# Reshaping a nanobody against MbtH, mutation by mutation

An isoleucine sits in a loop of the MbtH protein from Streptomycetaceae, an oily side chain flanked by an aspartate and an arginine. That protein was the target here, and the binder was a 113-residue nanobody.

Target sequence: MSNEIRYVVAVNDEEQHALWPDGAPLPAGWRAEGFAGTEAECTAHVDRVWPDIRPLSLRRRLAGHPDAREDAR

Starting nanobody: QVQLQESGGGLVQAGGSLRLSCAASGNIFFIYLMGWYRQAPGKEREFVAAILRSGRANYADSVKGRFTISRDNAKNTVYLQMNSLKPEDTAVYYCASLLGDYWGQGTQVTVSS

Modelled complex:
Amino acid sequence: MSNEIRYVVAVNDEEQHALWPDGAPLPAGWRAEGFAGTEAECTAHVDRVWPDIRPLSLRRRLAGHPDAREDAR
Amino acid sequence: QVQLQESGGGLVQAGGSLRLSCAASGNIFFIYLMGWYRQAPGKEREFVAAILRSGRANYADSVKGRFTISRDNAKNTVYLQMNSLKPEDTAVYYCASLLGDYWGQGTQVTVSS
Repeated sequence: MSNEIRYVVAVNDEEQHALWPDGAPLPAGWRAEGFAGTEAECTAHVDRVWPDIRPLSLRRRLAGHPDAREDAR
Repeated sequence: QVQLQESGGGLVQAGGSLRLSCAASGNIFFIYLMGWYRQAPGKEREFVAAILRSGRANYADSVKGRFTISRDNAKNTVYLQMNSLKPEDTAVYYCASLLGDYWGQGTQVTVSS
């Protein structure tokens, strides 16, 4: 009975996440992450799994890549 | 597939505030992650802040505590509230759709000492 639009979570090689309508072909460069649901459910999932949305190149520069973390404060 | 238009730049004295706006239109997938970058003359473009459609945001360390990114999803508009401005914040500020690599034309912010 629900008419609510369903989404899948999509992810790319930059670790970016977004919502994509379920059943539509994903854009080039994106793959299904594995989670699906309503907009609200997918949004909550993305908020949990993608805590640092800054560009991946910046995150690597700031973190020193595999080194001890500045987030230790 | 995305159109971005910044506004709100100008001249402001150090310690002052400005609010930038970015009106976005086009494919909603690509406006899911929006952000602001800035570029001062002779420097590389620098990340400032990013925001998801959910409102979750992250900032460059140089602006944390002074700048606030926000968005109004009903208007597809993203804002950057800039407080406690310093001369070092002088730059052209660009609105960006980070998922699709779309950019606005930029708006000049000049902070006088």

Every structure and change in binding below was computed, not measured. Numbering runs sequentially along each chain rather than following an antibody scheme. In each round, a script mutated the best design so far, mostly in its binding loops, CDR1 to CDR3.

## Round 1: L52D

The binder's L52, in CDR2, rested against target W50 and I53. Carrying L52D, the modelled complex appeared less stable than the starting one. No reliable pose emerged, but a charged aspartate is probably a poor match for those hydrophobic neighbours. Leucine stayed.

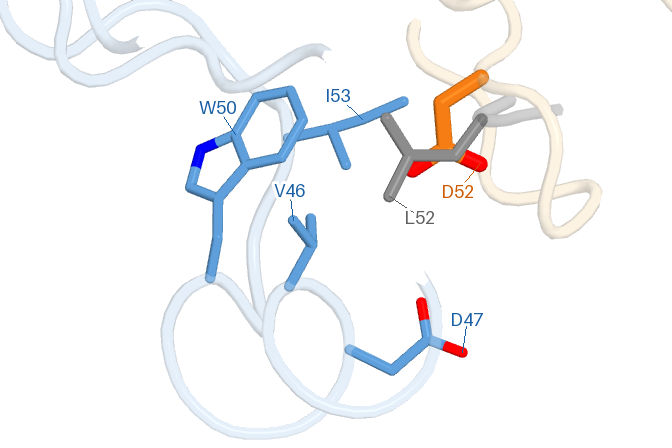
L52D near target W50 and I53, with the old side chain in gray, the new one in orange and target residues in blue. Here and below, any dashes link polar atoms that lie close in one sampled model; only those that persist from model to model count as bonds in the text.

## Round 2: R56K/N58D

In CDR2, R56 touched target D47 and P51 and hydrogen-bonded to the W50 and P51 backbone. N58 lay along target D52, I53 and R54, bonding to the I53 backbone. With R56K/N58D applied, binding was predicted to persist roughly unchanged.

K56 bonded to the target backbone at D47 and W50, while D58 kept the I53 bond despite sitting near the like-charged D52. Preserved backbone bonding may explain the tie. Neither mutation was kept.

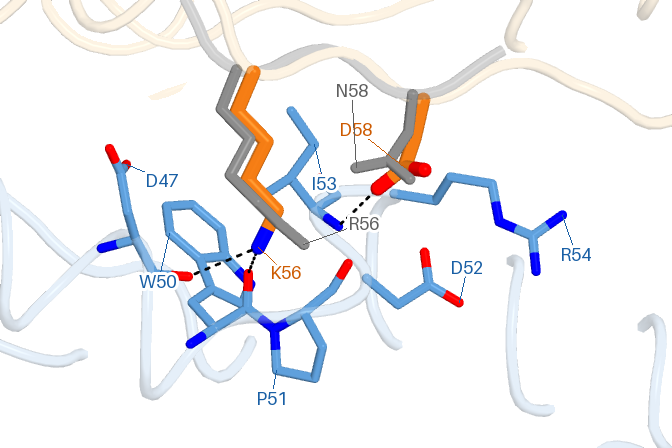
R56K/N58D beside target D47 and the stretch from W50 to R54.

## Round 3: Y32F/L98M

Y32 in CDR1 leaned on target A18 and L19, while L98 in CDR3 only grazed target Q16. For the Y32F/L98M variant, binding was expected to increase over the starting design.

F32 kept the old contacts and added target H17 and V46, and M98 reached target P55. The binder's I28 also gained target Y7 and E39, and its L99 gained A18. Losing the hydroxyl may have let the ring settle closer, or flexible methionine may have fitted better. Their effects were not separated, and both were carried forward.

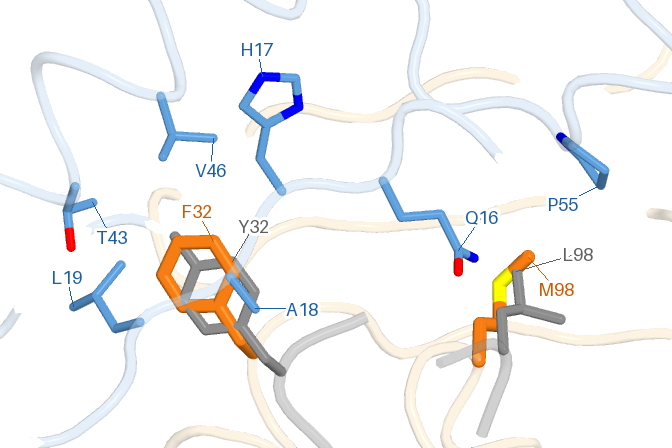
Y32F/L98M with target Q16 to L19, V46 and P55.

## Round 4: F29M/R56I

F29 in CDR1 nestled among target A18, W20, P27 and W30, and the binder's R56 bonded to the backbone of target P51. According to the structural model, F29M/R56I greatly decreased binding compared with the best design so far.

The nanobody could not be placed with confidence. Losing an aromatic ring, a hydrogen-bonding side chain or both could be responsible, and the pair was dropped.

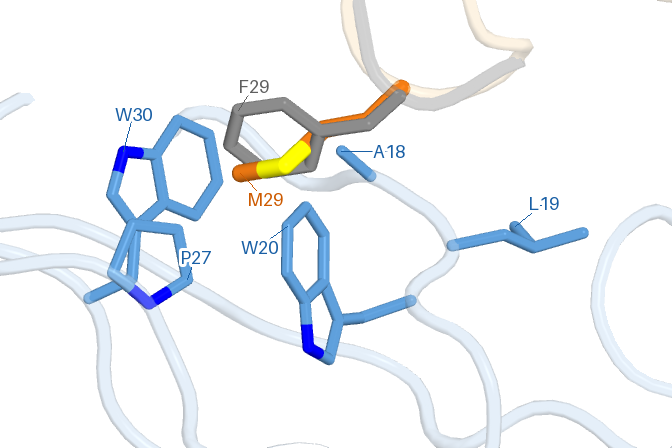
F29M among target A18, W20, P27 and W30.

## Round 5: L33F/N58V

L33F/N58V altered a CDR1 leucine that touched target W50 and I53, along with the asparagine bonded to the I53 backbone. The binder's predicted grip loosened sharply, and both mutations were discarded.

F33 kept the same partners, but valine's side chain cannot hydrogen-bond. The binder's F32, F47 and A50 also lost target H17, R54 and I53, respectively. The missing bond or the bulkier ring may have shifted the fit.

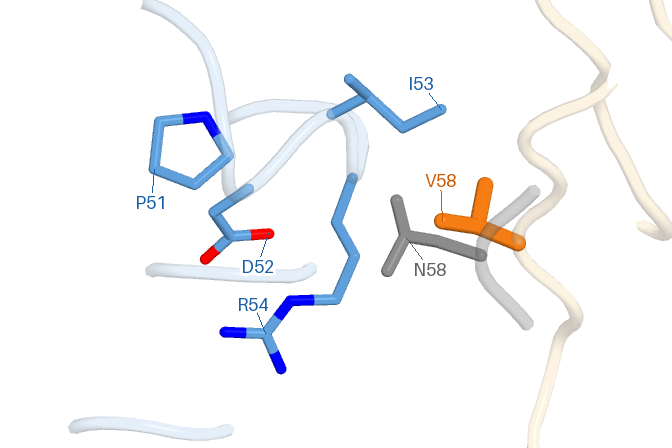
N58V alongside target P51, D52, I53 and R54.

## Round 6: F32M/L52V

The binder's F32 covered target H17, A18, L19 and V46, and its L52 met W50 and I53. Carrying F32M/L52V, the computed complex appeared far less stable than the best design so far.

There was no trustworthy pose to inspect. Both replacements are hydrophobic, which suggests that shape also mattered at one or both positions.

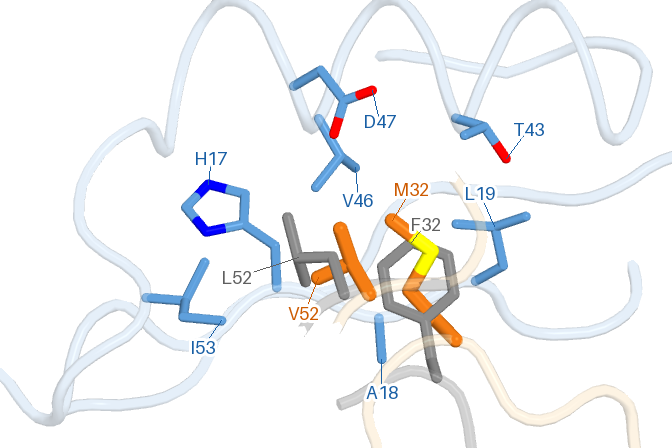
F32M/L52V with target H17, A18, L19, V46 and I53.

## Round 7: F32I/N58M

This pair replaced the binder's ring on the target's H17 to L19 strand and its amide at the target's I53 backbone. With F32I/N58M applied, contact with the target was predicted to weaken greatly.

The binding geometry was uncertain. Isoleucine lacks a flat face and methionine lacks an amide, so either might have undone a useful interaction.

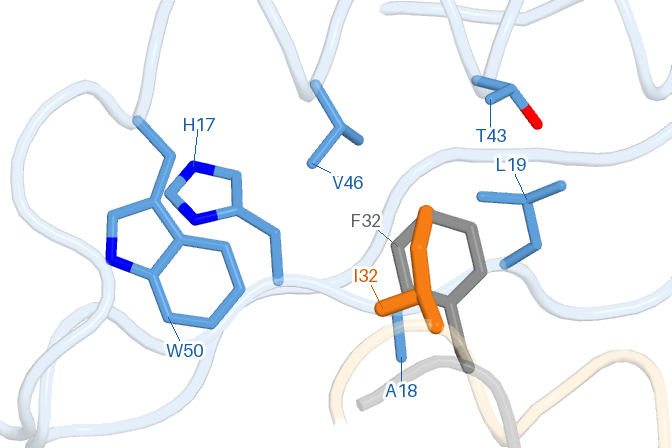
F32I near target H17, A18, L19 and V46.

## Round 8: F29A/A50L

The binder's F29 lay against target W20 and W30, while A50 in CDR2 touched target I53. For F29A/A50L, binding was expected to fall far below that of the best design so far.

No dependable structure resulted. Alanine could have left a hole beside the tryptophans, and leucine could have crowded a spot where a methyl group had sufficed.

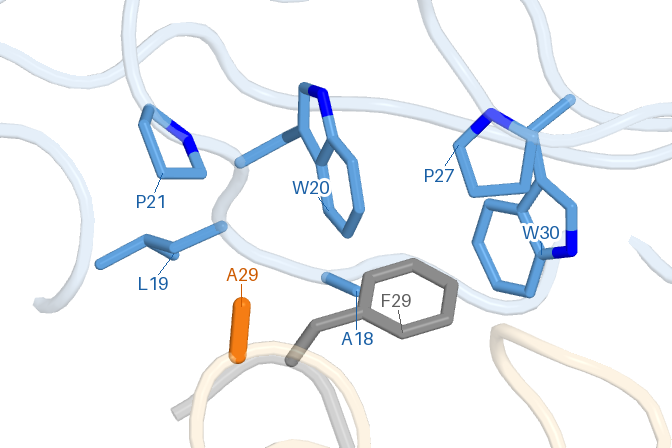
F29A among target A18, W20, P27 and W30.

## Round 9: F29Y/F32M

Both of these CDR1 phenylalanines touched target A18, with F29 extending to the target's W20 and F32 to its V46. According to the model, F29Y/F32M decreased binding by a wide margin.

The new contacts could not be read reliably. F32M had now appeared in two poor variants, but never alone, so the added hydroxyl at position 29 could be neither blamed nor cleared.

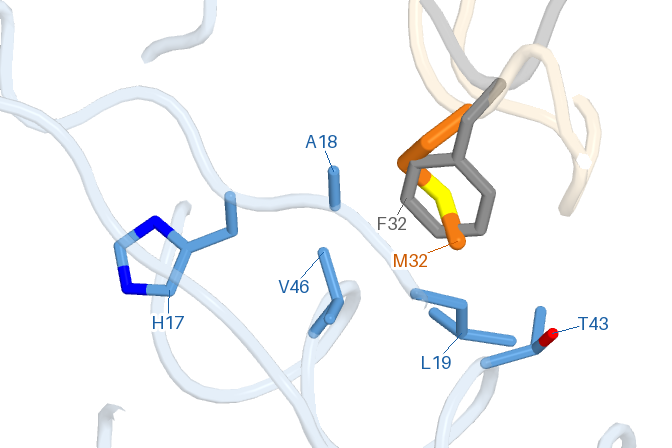
F32M beside target H17, A18, L19, T43 and V46.

## Round 10: L99S

L99S altered a CDR3 leucine that contacted target Q16, A18 and W30. The binder's predicted grip tightened greatly.

S99 touched only W30 on the target. The binder's L33 gained target Q16, while its I28 lost E39. These contacts do not readily explain so large a gain, though a small polar side chain may have eased crowding near Q16. L99S joined Y32F/L98M in the best design so far.

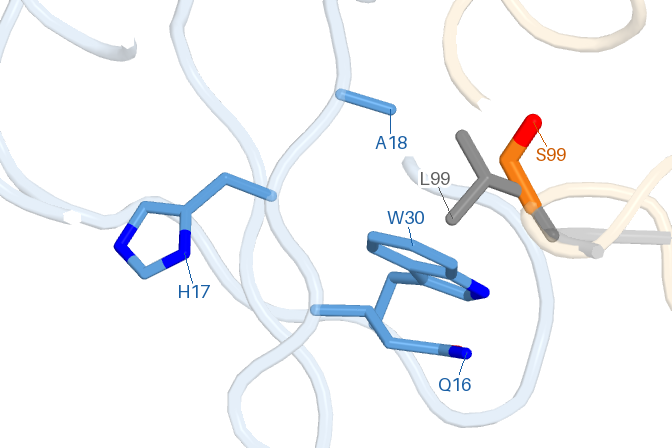
L99S with target Q16, H17, A18 and W30.

## Round 11: F29H/N58F

The binder's F29 still sat by target W20 and W30, and its N58 still bonded to the target's I53 backbone. Carrying F29H/N58F, the modelled complex appeared much less stable than the best design so far.

No convincing pose was found. Histidine may be too polar for the tryptophan patch, and phenylalanine cannot supply the asparagine's hydrogen bond.

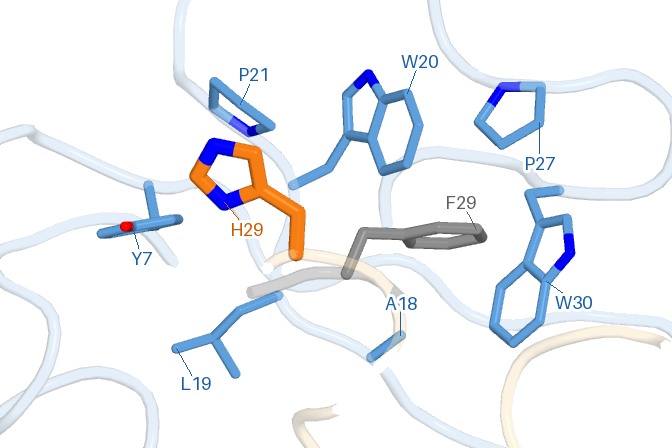
F29H among target Y7, A18, W20, P27 and W30.

## Round 12: F32N/N58S

The binder's F32 spanned the target's H17 to L19 strand and helical V46, while its N58 followed the loop around target I53. With F32N/N58S applied, binding was predicted to weaken severely.

The pose was unresolved. Asparagine offers little hydrophobic surface at position 32, and serine, although able to hydrogen-bond, may be too short at 58.

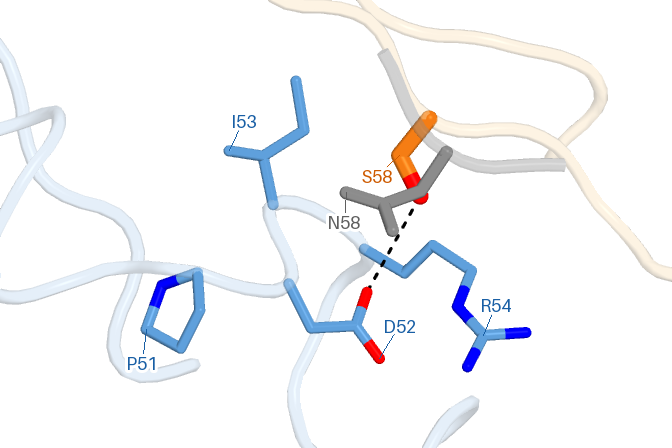
N58S alongside target P51, D52, I53 and R54.

## Round 13: F29L/S54Q

The binder's F29 contacted target A18, W20, P27 and W30, and S54 in CDR2 hydrogen-bonded to target D47. For F29L/S54Q, binding was expected to drop steeply.

Q54 kept the D47 bond and added target T43, but L29 reached only target W20 and P21. The binder's F30 moved onto W20 and P27, while its I28 lost target Y7 and L19 and its F32 lost V46. This CDR1 rearrangement points toward F29L, although that mutation was not tested alone.

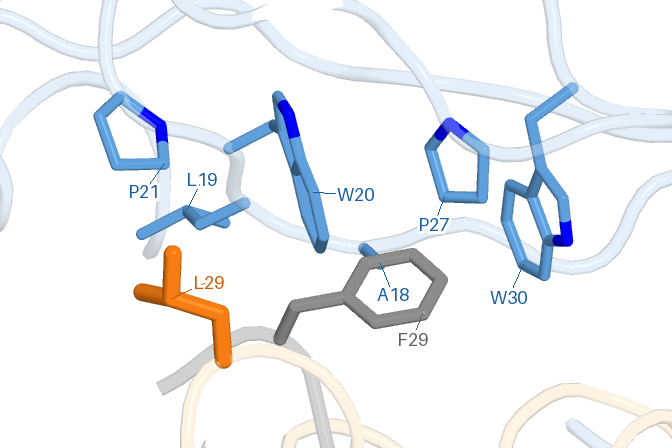
F29L near target A18, W20, P21, P27 and W30.

## Round 14: L52S

Here serine replaced the CDR2 leucine resting on target W50 and I53. According to the structural model, L52S strongly decreased binding.

S52 merely brushed target D47 and I53. The binder also lost a hydrogen bond from R56 to the target's D47 backbone and a salt bridge from D61 to target R54. As with aspartate, a short polar side chain probably left the hydrophobic patch poorly covered.

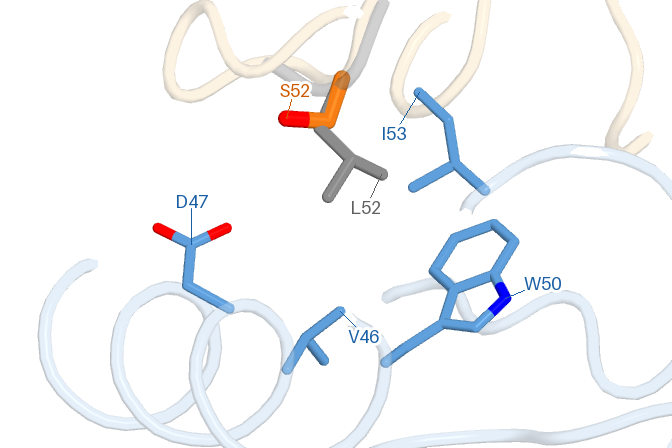
L52S with target V46, D47, W50 and I53.

## Round 15: A50D/L52I

A50D/L52I altered CDR2 residues that both touched target I53, with L52 also reaching target W50. The binder's predicted grip became far looser.

Both replacements still met I53, but the contact with W50 was gone. The binder's F47 also lost target P55, its N58 lost D52, and its R56 lost the D47 backbone bond. A charge beside I53, isoleucine's different branching or both may have been costly.

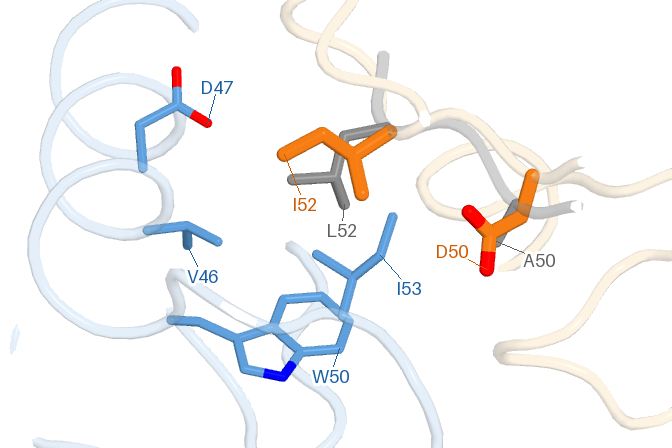
A50D/L52I beside target V46, D47, W50 and I53.

## Round 16: L33N/Y59F

The binder's L33 sat against target Q16, W50 and I53, whereas Y59 in CDR2 only skimmed target R54. Carrying L33N/Y59F, the computed complex appeared far less stable than the best design so far.

N33 scarcely reached the leucine's former partners, while F59 remained peripheral. Lost hydrophobic packing at position 33 is the likelier cause, though the pairing leaves that unproven.

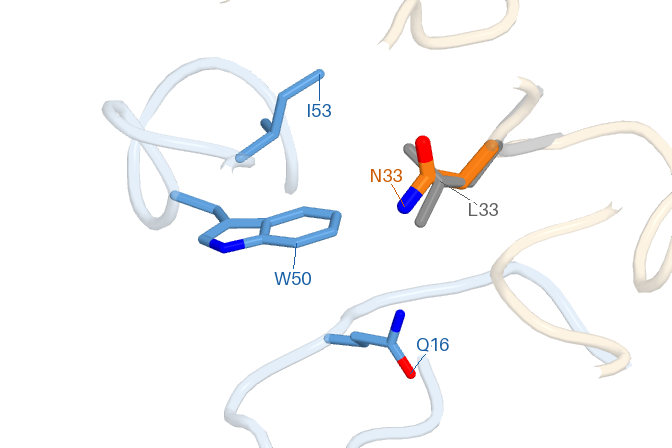
L33N near target Q16, W50 and I53.

## The resulting design: Y32F/L98M/L99S

The best design overall carried the mutations from rounds 3 and 10. It had a confidently modelled interface and was predicted to bind far better than the starting nanobody.

Final sequence: QVQLQESGGGLVQAGGSLRLSCAASGNIFFIFLMGWYRQAPGKEREFVAAILRSGRANYADSVKGRFTISRDNAKNTVYLQMNSLKPEDTAVYYCASMSGDYWGQGTQVTVSS

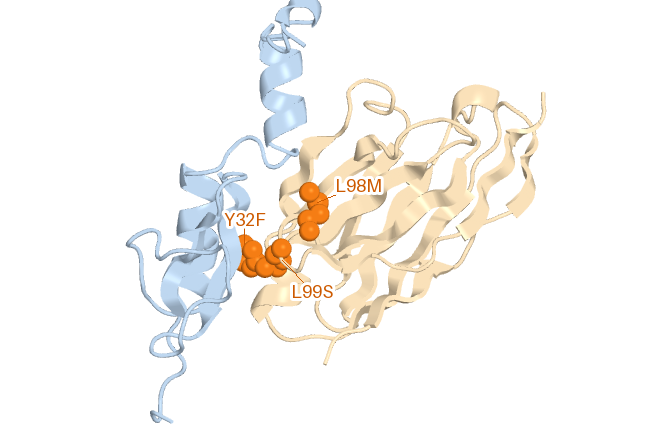
The whole final complex, with the target in pale blue, the binder in pale orange and the Y32F/L98M/L99S side chains as orange spheres.

## What this target wants

The predictions favor phenylalanine at binder positions 29 and 32, one against target W20 and W30, the other spanning the H17 to L19 strand and V46. Around target W50 and I53, they favor leucines at binder positions 33 and 52, with a small alanine at 50. Of these, only position 52 was tested alone.

Polar side chains completed the modelled interface: binder R53 paired with target E39, S54 and R56 engaged target D47, and N58 bonded to the target's I53 backbone. Positions 56 and 58 tolerated a swap that preserved backbone bonding. In CDR3, the predictions strongly favor serine over leucine at 99, while methionine at 98 is supported only alongside F32.

They argue against short polar residues at binder position 52. More tentatively, they also discourage replacing the rings at 29 and 32, adding bulk or charge at 50, making 33 polar or bulkier, and giving up the hydrogen bond at 58.